The target is ferredoxin, with the sequence: MGKYKLEHDRPNCIGCGACAAVCPEFWEMVEDGKSDIKGAPTRSDHWQEAEFDEKDFEGNKEAADACPVNVIHITNKETGEKVI

The starting nanobody, numbered sequentially along its chain, is: QVQLQESGGGLVQAGGSLRLSCAASGRTLSILAMGWFRQAPGKEREFVAAIIWFAGVTKYVDSVKGRFTISRDNSKNTVYLEMNSLKPEDTAVYYCGAIIDYRYRITRREAYDYWGQGTQVTVSS

All structures and binding effects here are predictions from modelled interfaces, not measurements.

Q: Is complex formation with the target favoured or disfavoured by V57G+Y102V+I106L?

A: Disfavoured, by prediction, so the starting nanobody remains the template, the best design so far. The substitutions remove a CDR2 side chain and reshape two in CDR3. Neither design docks convincingly, so contacts cannot explain the difference.

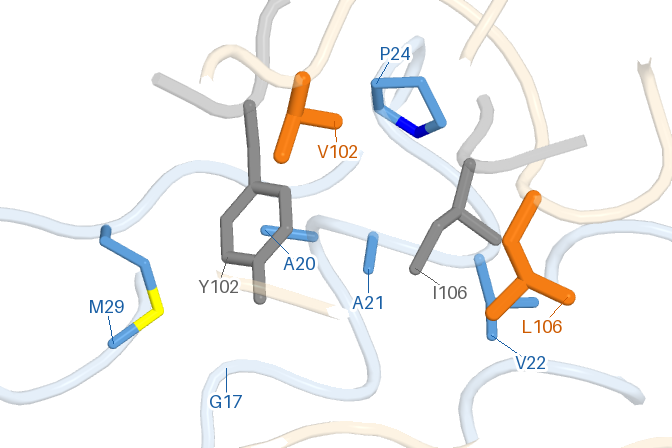
Y102V and I106L with target A21, V22 and M29, showing old side chains in gray, new ones in orange and target residues in blue. In every panel, a dashed line is a polar contact in that particular model; the discussion ignores those that don't recur across predictions.

Q: Which way does predicted affinity move with D101S+R103Y+R105S?

A: Downward. Three charged CDR3 side chains become neutral, but with no reliable placement on the target, we cannot say which change matters.

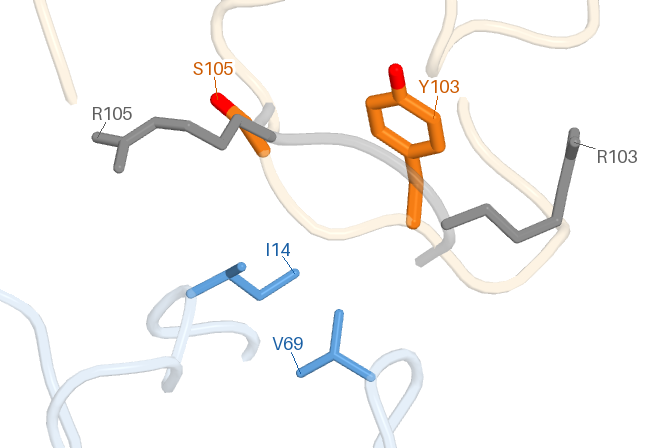
R105S and R103Y with target I14 and V69, the old binder overlaid on the new pose.

Q: Does I52Y+R105Y damage binding?

A: It does; modelled binding suffers. CDR2 and CDR3 each gain a bulky phenol ring, and the binding mode stays unresolved.

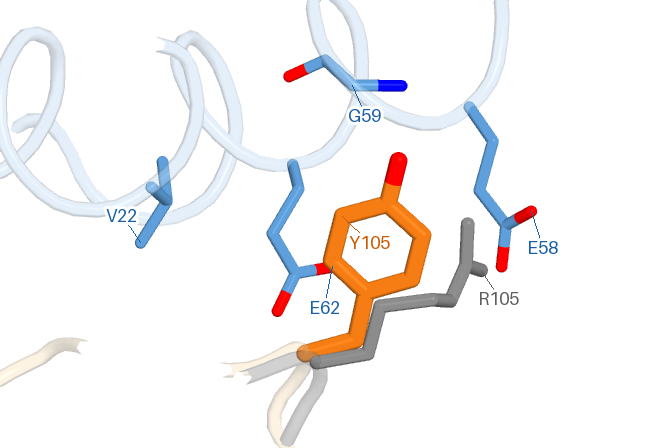
R105Y with target V22, E58 and E62, the old binder overlaid on the new pose.

Q: Were the binder to carry A55G+Y102F+R105S, how would it fare?

A: Likely worse than the template. It sheds a methyl in CDR2, and a ring hydroxyl and a positive charge in CDR3. No trustworthy contacts tell us which loss counts.

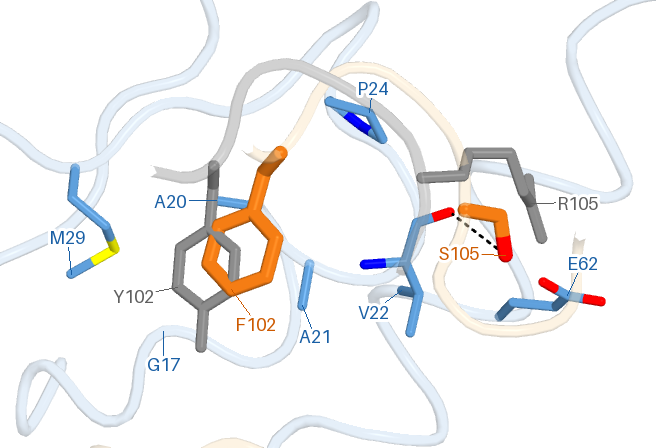
R105S and Y102F with target A21, V22 and E62.

Q: Is the complex favoured or disfavoured by R105F?

A: Disfavoured, the prediction says. This time a single CDR3 substitution is responsible. Perhaps the position prefers a flexible cation to a ring, though the docking is too uncertain to show why.

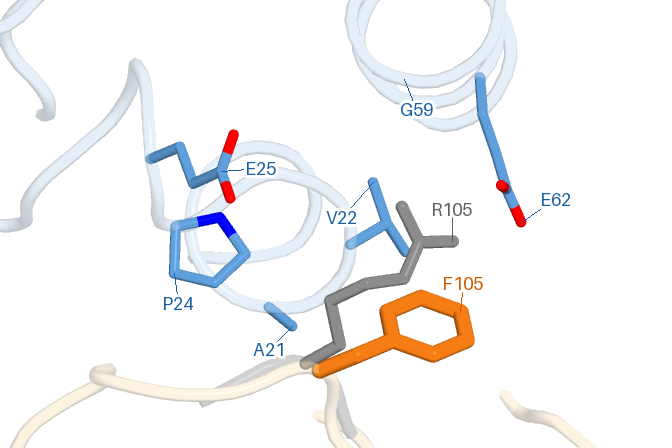
R105F with target V22, P24 and E62.

Q: Where does affinity go with K59R+Y102L+Y104F?

A: Downward, as computed. CDR2 keeps its positive charge while CDR3 loses a ring and two hydroxyls. The mutant finds no dependable seat on ferredoxin.

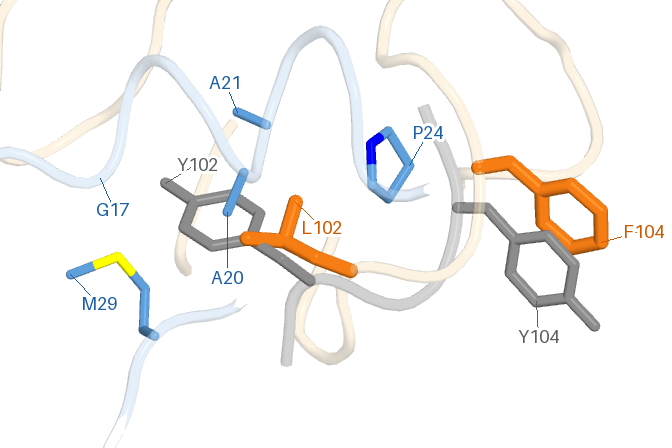
Y102L and Y104F with target A20, A21 and P24.

Q: Is binding harmed by Y102F+R105N?

A: It is; predicted binding suffers. CDR3 keeps its ring at 102, but 105 becomes a short, neutral amide. That fits a preference for charge there, without credible contacts to confirm it.

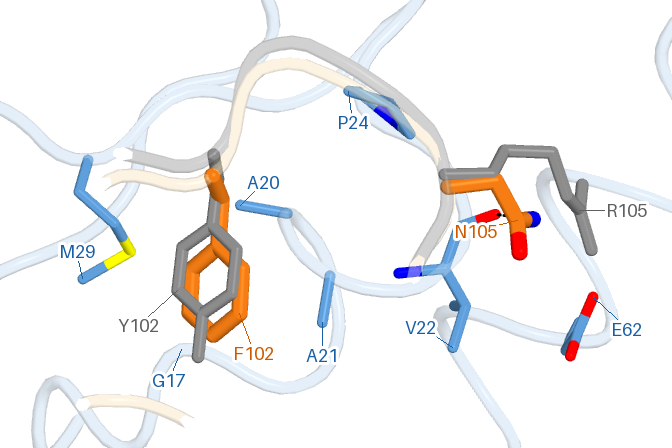
R105N and Y102F with target A21, V22 and E62.

Q: How would a mutant carrying K59H+Y104V compare with the template?

A: Likely worse. CDR2 takes a polar ring and CDR3 trades a large ring for a small branched group. Its position on the target remains unclear, and so does the cause.

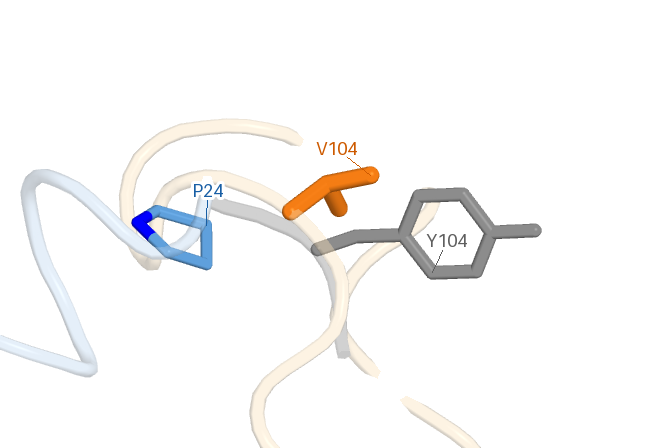
Y104V with target P24.

Q: Does R103W+R105K+I106V favour or disfavour complex formation?

A: It is predicted to disfavour it. In CDR3, 105 stays positive, while 103 swaps its charge for an indole and 106 shrinks. Without a settled pose, we cannot separate these effects.

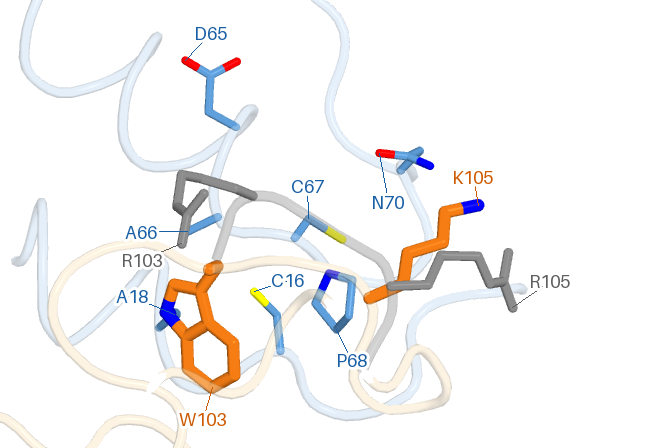
R105K and R103W with target C16, D65 and A66, the old binder overlaid on the new pose.

Q: In which direction does K59F move the affinity?

A: Sharply upward, by prediction, and this mutant becomes the template. A credible pose now appears, with F59 in CDR2 resting against the target's helical residues V22 and A66. These small nonpolar side chains plausibly suit a phenyl ring better than lysine, whose charge is costly to bury. The earlier arginine and histidine, though tried alongside other substitutions, are also more polar.

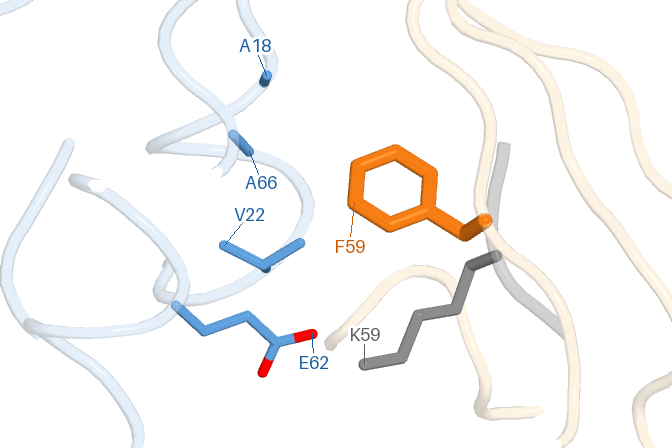
K59F with target A18, V22, E62 and A66.

Q: Does Y104I+R105K damage binding?

A: It doesn't; modelled binding improves, and both substitutions enter the template. In CDR3, I104 only grazes target A21 and P24, as the tyrosine did. Like the arginine before it, binder K105 lies against target V22 and forms a salt bridge with target E62. A hydrocarbon stem with a positive tip suits that pairing, which may be why neutral replacements fared poorly. The contacts are unchanged, however, and explain neither the gain nor which substitution supplies it.

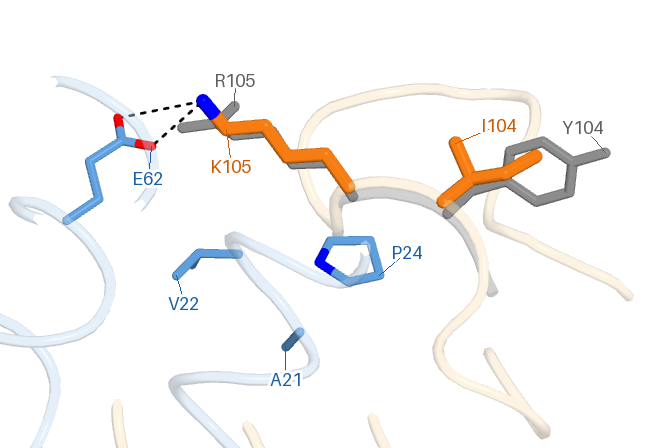
R105K and Y104I with target A21, V22, P24 and E62.

Q: Were the binder to carry F59I+Y102W+R103G, how would it fare?

A: Likely on par with the template, which we keep. Binder I59 holds target V22 but loses A66. W102 keeps the tyrosine's contacts with target G17 and A21, exchanging A20 for M29. Position 103 just brushes target P24, whether arginine or glycine. Elsewhere, binder K105 gains target P24 and binder A55 loses target C16. The gains and losses may simply cancel.

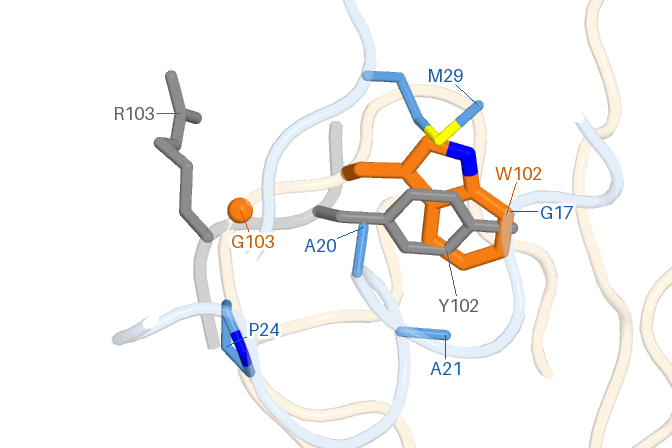
Y102W and R103G with target G17, A20, A21, P24 and M29.

Q: Is complex formation favoured or disfavoured by F54M+I106S?

A: Strongly disfavoured in the prediction, and the docking becomes unreliable. In the template, F54 of CDR2 covers target G15 and C16, while I106 of CDR3 both packs against target A21 and makes a backbone-to-backbone hydrogen bond with it. Serine has the same backbone groups, but little nonpolar surface to shelter that bond, and methionine lacks the ring's flat face. Either substitution could be responsible.

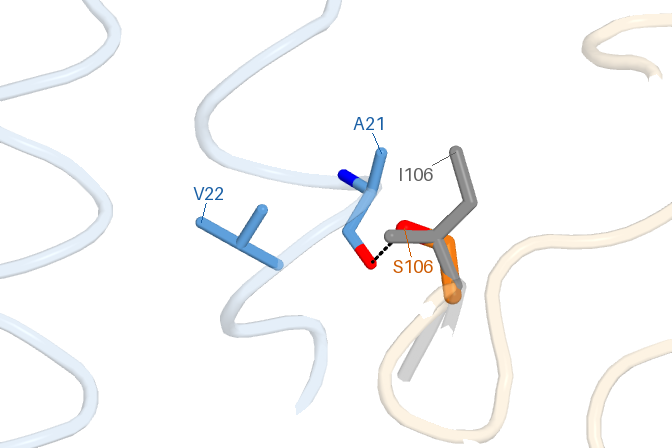
I106S with target A21 and V22.

Q: Which way does affinity move with I52L+A55F+I100V?

A: Upward, as modelled, and all three join the template. In CDR2, I52 met only target A18, whereas L52 also reaches G17 and A21. F55 extends the alanine's contact with target C16 to I14 and G15. Position 100 in CDR3 has no lasting contact before or after.

The neighbours adjust too. Binder F54 leaves target G15 and C16, binder V57 shifts from target A18 to C16, and binder Y102 gains target M29. Broader coverage of this glycine-rich loop and the adjoining helix probably helps, although no substitution is tested alone.

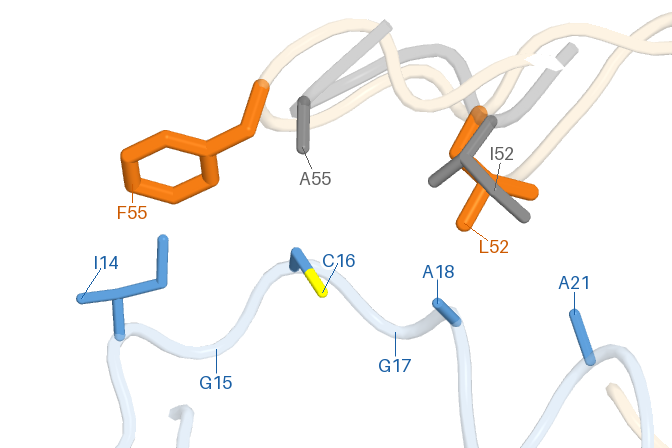
I52L and A55F with target I14, G15, C16, G17, A18 and A21.

Q: Is binding harmed by R109E?

A: It isn't; predicted binding is about the same, and the template keeps R109. Neither side chain at this CDR3 position engages the target steadily, which probably explains why reversing the charge matters so little.

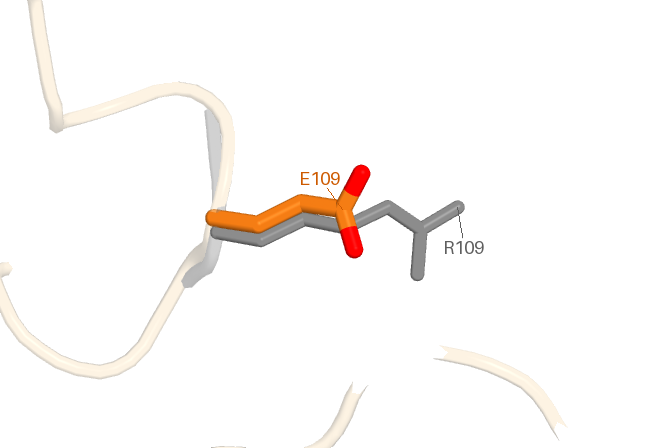
R109E, with no target residue close enough to draw.

Q: How would a binder with L52F+Y102K+I104V fare against the template?

A: Likely far worse, with no convincing pose left. In the template, L52 fits against target G17, A18 and A21, and Y102 lies over target A20, A21 and M29. A ring at 52 may crowd the helix, while lysine at 102 brings charge to a nonpolar patch. Binder I104 only skims target A21 and P24, making it a less obvious suspect, but the three effects are not separated.

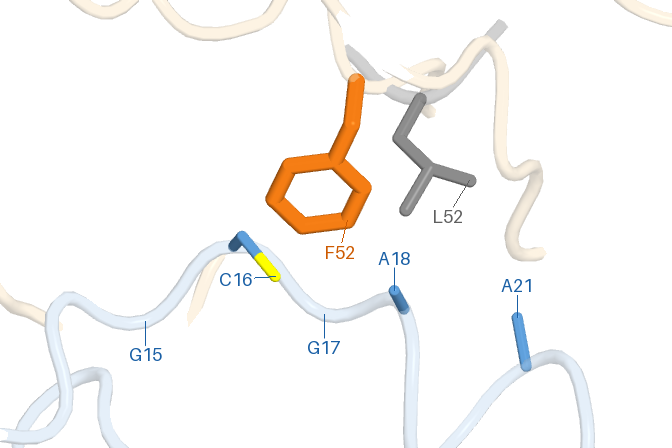
L52F with target G15, C16, G17, A18 and A21.

The best design overall carries I52L+A55F+K59F+I100V+Y104I+R105K. It is predicted to bind far better than the starting nanobody, with moderate confidence in its interface.

Its sequence is: QVQLQESGGGLVQAGGSLRLSCAASGRTLSILAMGWFRQAPGKEREFVAAILWFFGVTFYVDSVKGRFTISRDNSKNTVYLEMNSLKPEDTAVYYCGAIVDYRIKITRREAYDYWGQGTQVTVSS

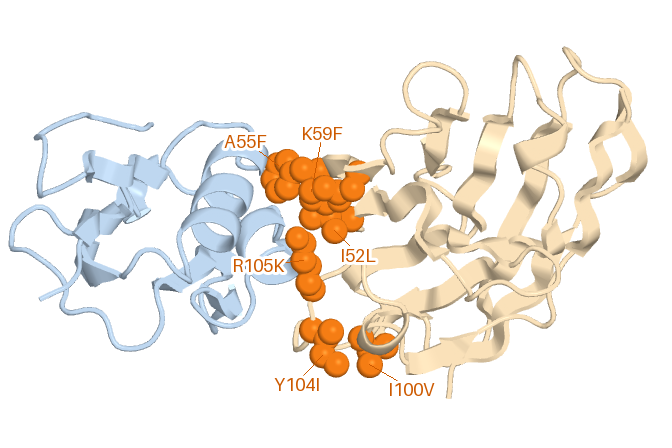
The final complex, with the target in pale blue, the binder in pale orange and side chains that differ from the start as orange spheres.

So what does this ferredoxin want? The predictions favour nonpolar coverage of its I14 to G17 loop and nearby helices. In CDR2, binder F59 gives the clearest gain and ends up against target A18, V22 and A66. An aliphatic L52 meets target G17, A18 and A21, an aromatic F55 covers target I14, G15 and C16, and V57 touches target C16 and P68.

In CDR3, they favour an aromatic residue at 102 over target A20, A21 and M29, a long cation at 105 to span target V22 and pair with E62, and isoleucine at 106, packed and backbone-bonded to target A21. Binder positions 100, 103, 104 and 109 offer little direct contact.

The predictions argue against removing the charge at binder 105 or keeping lysine at 59. More tentatively, since these come only in combinations, they discourage a ring at 52, a charge at 102 and a small polar side chain at 106.